Nanobody variants against a Demequina nucleotidyltransferase family protein

The surface this nanobody covers is mostly helical, with a few loop residues alongside, and it mixes nonpolar side chains with glutamates and arginines. It belongs to a nucleotidyltransferase family protein from an unclassified Demequina.

Target sequence: MLDWDEVRARIVALGMGLDDVILMGSGPMLAHGLVDRIGDVDLVARGAAWRHAALCGSSEAGARGDQVVRLHGSVEVFSGWFGRPADEVFATASRVDGILVGSLEEVLAFKLVLGRPKDLPHIAILREAIRRSGTSFS

Starting nanobody (VHH) sequence: EVQLVESGGRLVRTGGSLRLSCAASGSTNDLFAIGWFRQAPGKEREVVALIFEFLRWIWHADFVKGRFTISRDNAKNTVYLQMNSLKPEDTAVYYCAALLASTLLMYWGQGTQVTVSS

Modelled complex:
């Protein structure tokens, strides 16, 4: 299980352009302090960053249709996100401590489509955090 | 408060087609997501297809891709599930569900039975 400083260090150590990688999965919850630790570092990469990741490991079709490269340190790099092109995910990103992170709405959406019982506590936390921020949905 | 009423579930033959409807009423102008779940006897409820209004994203589960299509008629506040090439394993109670953007509360319909015979 990794805290925010450990996750950030692993992303920086990959040596990829930080404007071309985005933290997804449960990572945005960690970056925003909604959870204390996460188990994996899930990244979406585009352009040269994706090509770099694909050279560092074997790319394979993920269970959800995107290409994935599994790297050391519990890092996974995806070419897209649940069939969406990487650029669409980047459009919702914000920067936290130098790292692009996906929106909490994006995290809520993918946890809903996964439908895993282990995500129910995270879904509840996400609902409350999004409500409290007053984020406009229009 | 959102109320959801499903309709259109019935018995169909393998290979047949069916269209489910979900009429939404109440505070429906501000949805985060709306779509379809199903539950077969003795199994957990599973997501079939969702429209994420906030993200402008329509998602279908892999087990229904190419066969089922979710759509929405905003003028009628109705969400549809067009089900083609039906298989016996599609037999389930189909539930409409909505997540309201302003409260992020989840609302469920009572369900409609779909039975696919050989």
């Amino acid at each position: 299980m990794l805290d925010w400083d450990e996750v950030r260090a692993r992303i920086v150590a990959l040596g990829m352009g930080l404007d071309d990688v985005i933290l997804m999965g449960s990572g945005p919850m960690l970056a925003h302090g909604l959870v204390d630790r996460i188990g994996d570092v899930d990244l979406v990469a585009r352009g040269a960053a994706w090509r770099h990741a694909a050279l560092c490991g074997s790319s394979e079709a993920g269970a959800r249709g995107d290409q994935v490269v599994r790297l050391h340190g519990s890092v996974e790099v995806f070419s897209g996100w649940f069939g969406r092109p990487a650029d669409e995910v980047f459009a919702t990103a914000s920067r936290v401590d130098g790292i692009l992170v996906g929106s909490l709405e994006e995290v809520l959406a993918f946890k809903l489509v996964l439908g895993r019982p282990k995500d129910l506590p995270h879904i509840a936390i996400l609902r409350e955090a999004i409500r409290r921020s007053g984020t406009s949905f229009s | 408060e959102v109320q959801l009423v499903e309709s259109g579930g019935r018995l169909v033959r393998t290979g047949g087609s069916l269209r489910l409807s979900c009429a939404a009423s109440g505070s429906t102008n501000d949805l985060f997501a709306i779509g379809w779940f199903r539950q077969a006897p003795g199994k957990e409820r599973e997501v079939v297809a969702l429209i994420f209004e906030f993200l402008r994203w329509i998602w279908h589960a892999d087990f229904v891709k190419g066969r089922f299509t979710i759509s929405r008629d905003n003028a009628k506040n109705t969400v549809y599930l067009q089900m083609n090439s039906l298989k016996p394993e599609d037999t389930a109670v189909y539930y409409c569900a909505a997540l309201l953007a302003s409260t992020l509360l989840m609302y469920w319909g009572q369900g409609t039975q779909v039975t696919v015979s050989s």

All structures here are computed, and each effect comes from comparing modelled interfaces, with nothing measured. Residues are numbered sequentially along each chain, without an antibody numbering scheme. Each variant makes one change to the parent, meaning the best design so far, and a change is carried forward only if it improves on that parent.

1. What does F52T, in CDR2, do to the starting design? Computed binding goes down sharply. The parent's F52 rests on A109 and V113 of a target helix, whereas the threonine variant cannot be placed on the target with confidence. Threonine is smaller and partly polar, so it probably cannot cover this nonpolar patch as the ring does.

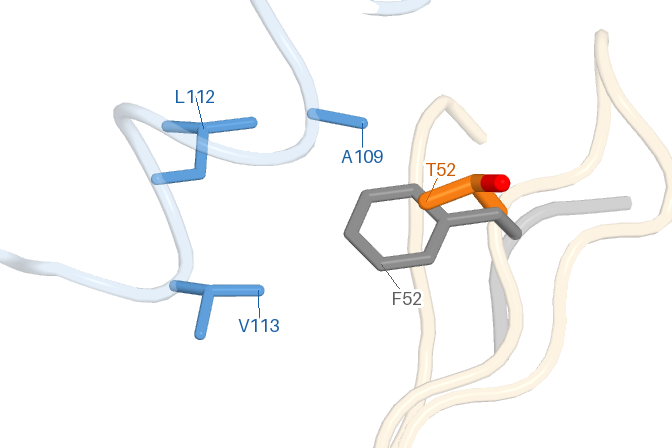
Close-up of F52T, with the old side chain in gray, the new one in orange, and target residues A109, L112 and V113 in blue. Each close-up shows one of several predicted models, with close polar atoms joined by dashes; some don't hold up in repeat predictions, and the text doesn't count them.

2. How does W57L, further along CDR2, fare? It is predicted to be deleterious. The binder's W57 spans two parts of the target, touching F82 and R84 in a loop and A109 and V113 in the helix. With leucine, the model finds no reliable binding position. Leucine is still hydrophobic, which suggests that the breadth of the tryptophan ring matters too.

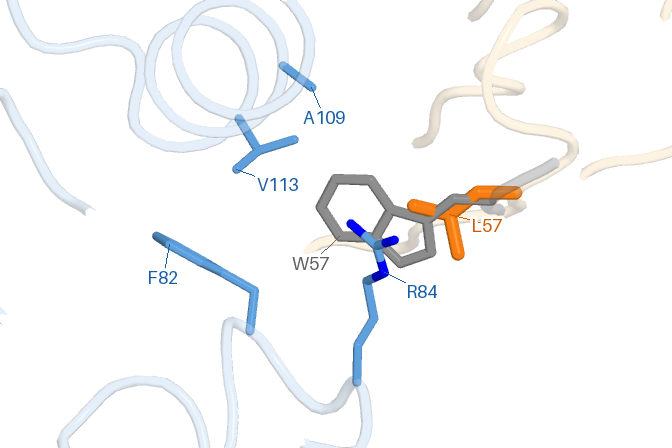
W57L, with the variant laid onto the earlier design's pose beside target residues F82, R84, A109 and V113.

3. What happens with F52V? Predicted affinity decreases. Valine replaces the ring that lies against target A109 and V113, and the arrangement of the complex becomes uncertain. The penalty is milder than for the similarly shaped threonine, so nonpolar character seems to help here without making up for lost size.

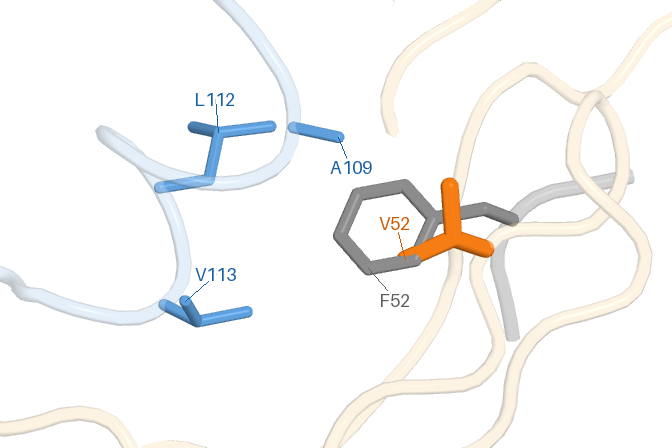
F52V, shown with target residues A109, L112 and V113.

4. In CDR1, what is the effect of F32I? The change is predicted to be harmful. In the parent, F32 sits among target E105, L108, A109 and F137, but the variant gives no dependable structure from which to read new contacts. Isoleucine branches close to the backbone and may fit poorly in a space that accepts a flat ring.

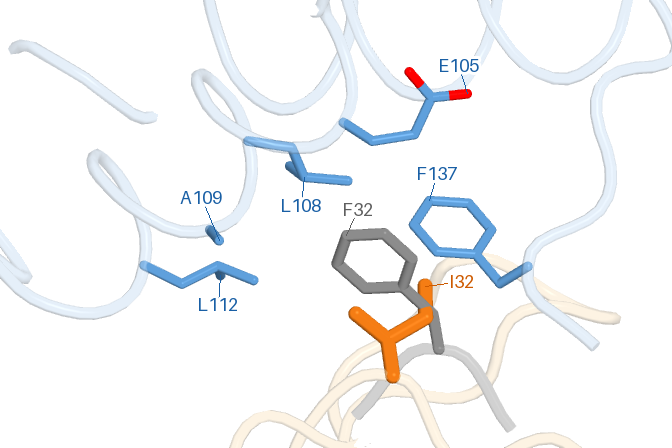
F32I among target residues E105, L108, A109, L112 and F137.

5. And F32Y, at the same position? Predicted affinity is lower than the parent's. Tyrosine adds only a hydroxyl to the ring that meets target E105, L108, A109 and F137, yet the nanobody no longer docks convincingly. One possible reason is that the hydroxyl would be crowded, or buried without a hydrogen-bond partner.

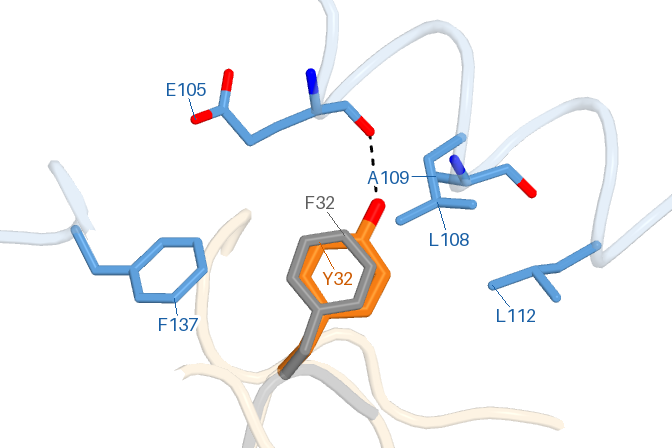
F32Y, with target residues E105, L108, A109, L112 and F137 drawn.

6. What comes of L99F, in CDR3? It is predicted to be neutral. The parent's L99 only grazes target L108, L112 and R127. Phenylalanine settles against L112, but the binder's framework residue V47 loses its contact with target V113. The gain and the loss may offset each other, and the starting design remains the parent.

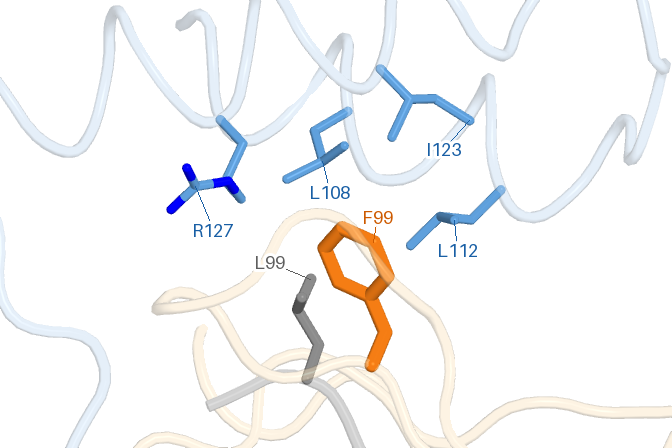
L99F beside target residues L108, L112, I123 and R127.

7. How does the design respond to W57D? Predicted affinity decreases steeply. A short, charged side chain replaces the ring that covers target F82, R84, A109 and V113, and no trustworthy complex emerges. Aspartate could in principle pair with the target's R84, but the other three partners are nonpolar, which probably explains why it does worse than leucine.

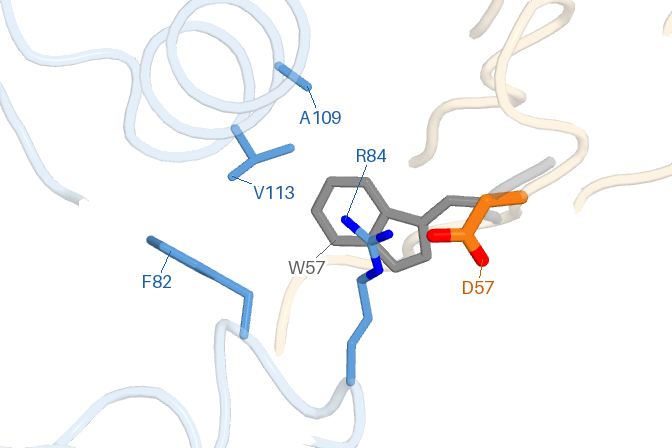
W57D, with the variant laid onto the earlier design's pose and target residues F82, R84, A109 and V113 shown.

8. What about W59L, also in CDR2? Computed binding goes down. The binder's W59 leans on target V113, and with leucine in its place the binding position is left in doubt. Leucine may be too short to join the binder's V47, F52 and W57 in enclosing that valine.

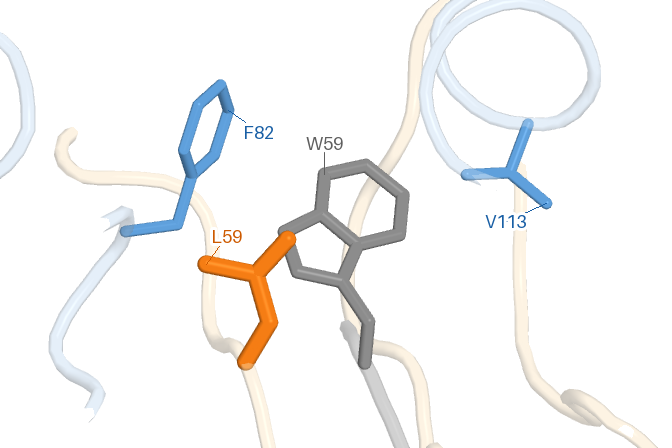
W59L near target residues F82 and V113.

9. Where does L99M leave the design? Predicted affinity increases, and this variant becomes the parent. While leucine only brushes target L108, L112 and R127, methionine packs against L112, and the binder's L104 gains a contact with target L108. The flexible, unbranched chain seems to reach L112 without the cost seen with phenylalanine, since the binder's V47 keeps its contact.

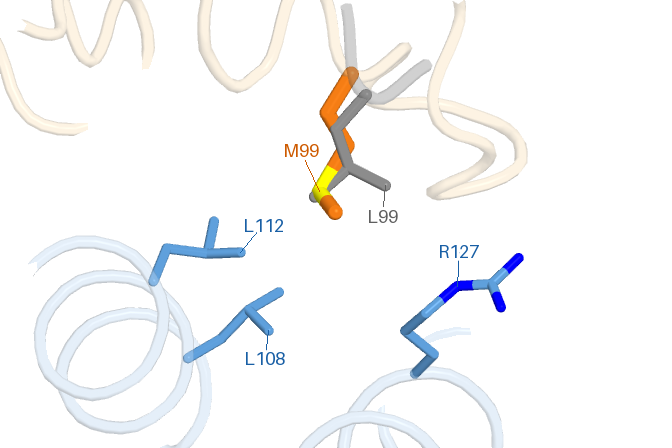
L99M, shown with target residues L108, L112 and R127.

10. With M99 in place, what does L55H do in CDR2? It is predicted to be strongly deleterious. The parent's L55 lies against target E106, while the histidine variant has no well-defined position on the target. Leucine may be using the nonpolar stem of the glutamate, which a rigid, polar ring would match less well. That contact alone does not explain so large a loss.

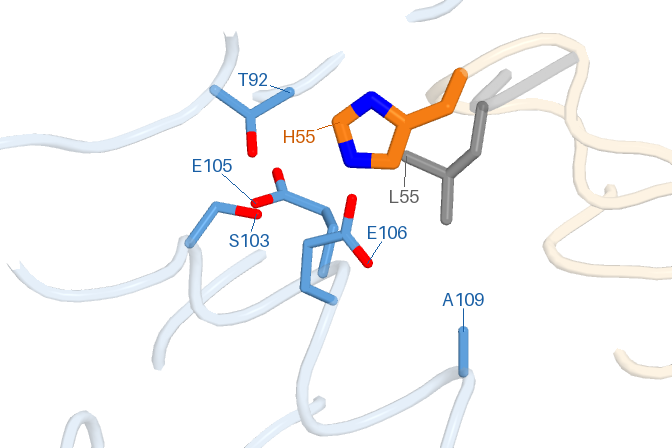
L55H among target residues T92, S103, E105, E106 and A109.

11. How does L104D, in CDR3, compare with the parent? Its predicted affinity is lower. The binder's L104 nestles against target L108, R127 and I130 and makes a backbone hydrogen bond to R127, whereas aspartate keeps only a glancing contact with R127. Elsewhere, binder L55 gains a contact with target E105, binder M99 reaches target R127, and binder T103 forms a backbone hydrogen bond to that arginine. These gains apparently cannot replace the leucine's hydrophobic packing, and the new negative charge forms no salt bridge.

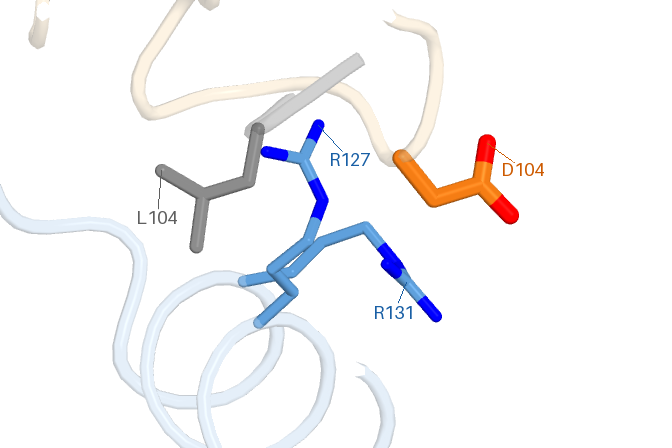
L104D, with the old binder laid onto the new pose beside target residues R127 and R131.

12. What follows from F32P? Computed binding goes down. In this parent, F32 contacts target E105, L108, A109 and L112, but proline touches only target F137. Binder L104 gains target R131 and loses L108, and binder W57 loses target A109 and V113. Removing the aromatic ring, or constraining the backbone with proline, appears to change how the other loops meet the helix.

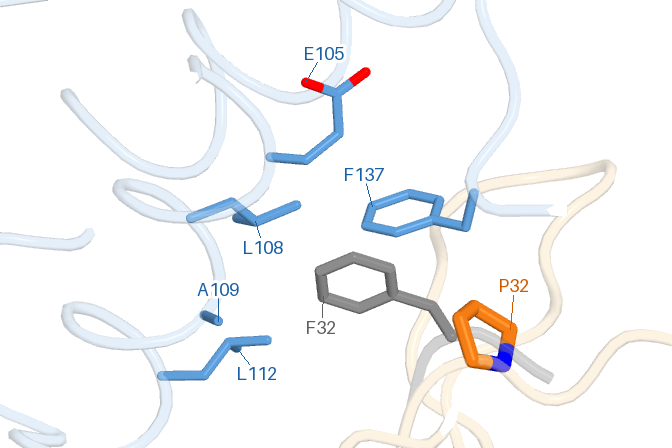
F32P, with target residues E105, L108, A109, L112 and F137 drawn.

13. What is the result of F54K, in CDR2? It is predicted to be beneficial and is carried forward with L99M. Phenylalanine lies against target E105, while lysine merely skims target S138, and the binder's W57 gains a contact with target F110. Lysine forms no salt bridge, so its own contacts do not explain the improvement. A polar side chain may suit this edge position better, or losing the ring may let CDR2 settle more closely.

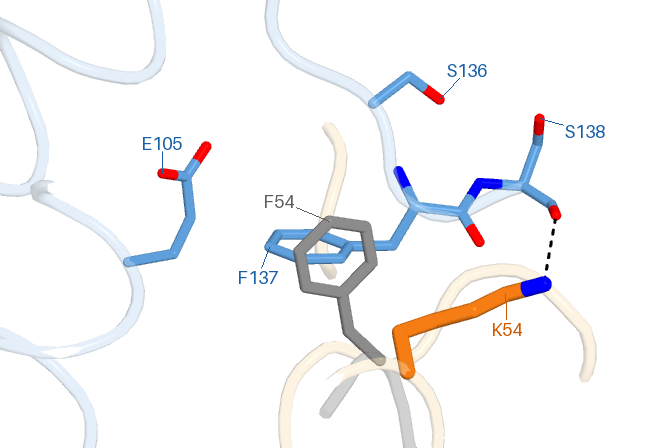
F54K near target residues E105, S136, F137 and S138.

14. What does F32N do to the F54K/L99M parent? Predicted affinity is far lower. The ring that contacts target E105, L108, A109 and L112 gives way to a small amide, and the model cannot settle on a complex. Asparagine probably both leaves a gap and brings polar groups to a largely nonpolar surface.

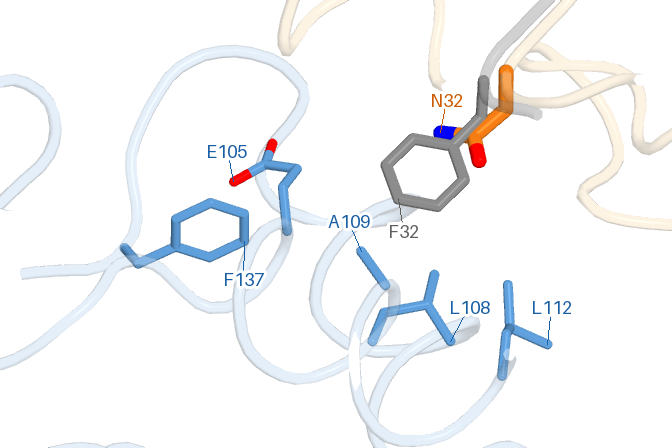
F32N among target residues E105, L108, A109, L112 and F137.

15. How does M106W, in CDR3, turn out? Computed binding goes up, and the change joins the parent. The binder's M106 hardly reaches target R127, but tryptophan rests on target L112, and binder L104 adds a contact with target R131. The larger ring plausibly buries more of L112, which the binder's F32 and M99 also touch.

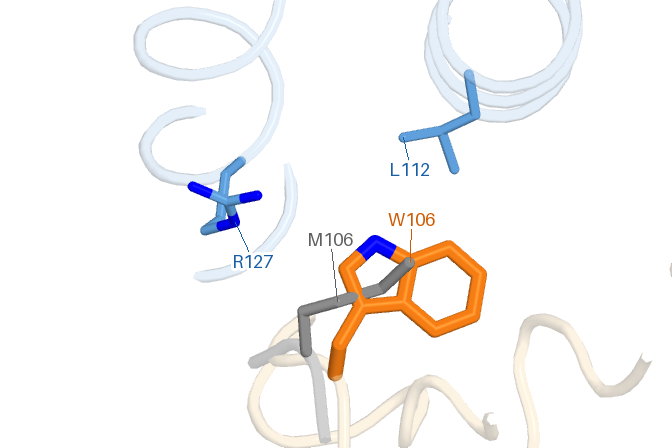
M106W beside target residues L112 and R127.

16. What is the effect of F32W? It is predicted to be harmless but no improvement, so the parent keeps F32. Tryptophan meets the same target residues as phenylalanine: E105, L108, A109 and L112. Binder L55 loses a backbone hydrogen bond to target R84, and binder W57 loses target F110. The site seems to accept a larger ring with some adjustment nearby, although tyrosine's result in an earlier parent suggests that not every aromatic fits.

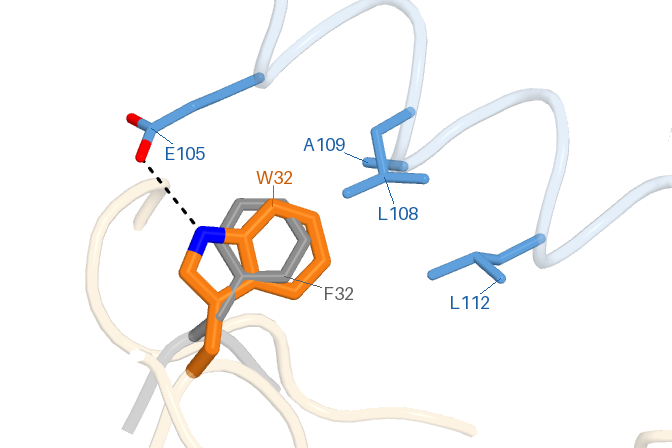
F32W, shown with target residues E105, L108, A109 and L112.

17. What happens with K54R? Predicted affinity is about the same, and lysine stays. Neither side chain holds a lasting contact with the target in this comparison. That fits a position facing mostly solvent, where one long, positively charged residue serves as well as the other.

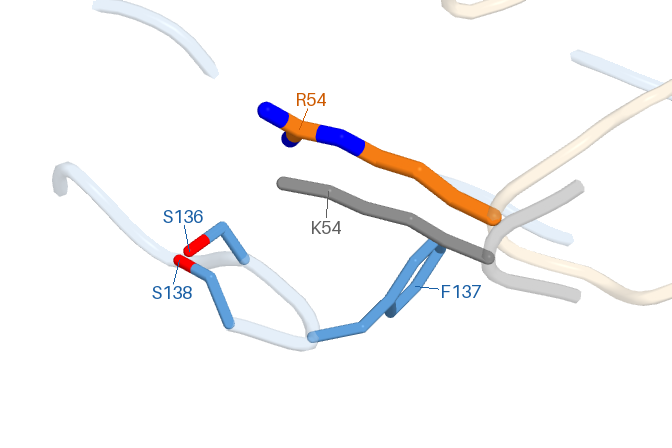
K54R near target residues S136, F137 and S138.

The best design of the series is F54K/L99M/M106W, with predicted binding far better than that of the starting nanobody.

Final sequence: EVQLVESGGRLVRTGGSLRLSCAASGSTNDLFAIGWFRQAPGKEREVVALIFEKLRWIWHADFVKGRFTISRDNAKNTVYLQMNSLKPEDTAVYYCAAMLASTLLWYWGQGTQVTVSS

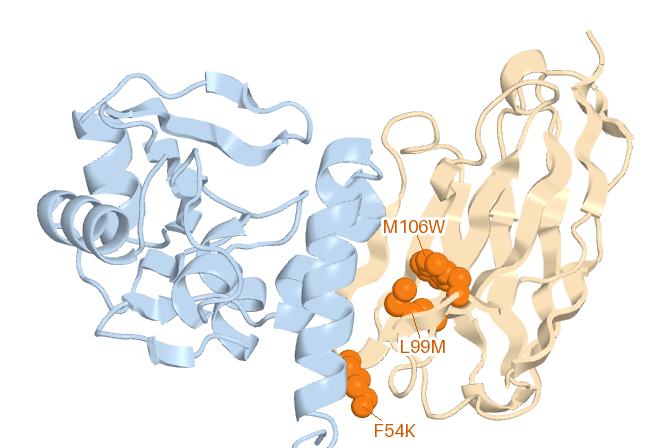
The whole final complex, with the target in pale blue, the binder in pale orange, and the side chains that differ from the start as orange spheres.

The predictions favor a binder that covers the target's nonpolar helix face, L108, A109, L112 and V113, with large hydrophobic side chains. In the confidently modelled final complex, all three CDRs contribute. Binder position 32 does best with phenylalanine or tryptophan. In CDR2, F52, W57 and W59 gather around target V113 together with framework V47, and W57 also reaches the target loop at F82 and R84. Leucine is preferred to histidine at binder position 55, where it lies against target E105 and E106 and makes a backbone hydrogen bond to R84.

In CDR3, the favored residues are M99 and W106 against target L112, and L104 against target L108, R127, I130 and R131. Binder L105 also contacts target R127, and binder D62 forms a salt bridge with target R64, though no variant tests either. Binder position 54 appears to need no direct contact: lysine is favored over phenylalanine, and arginine does about as well as lysine.

The predictions argue against shrinking the aromatic residues at binder positions 32, 52, 57 and 59, and against tyrosine at 32. Small polar or charged replacements at 32, 52 and 57 are among the costliest changes. Aspartate is disfavored at both 57 and 104 despite a target arginine beside each, so even next to those charges the modelled interface prefers hydrophobic packing.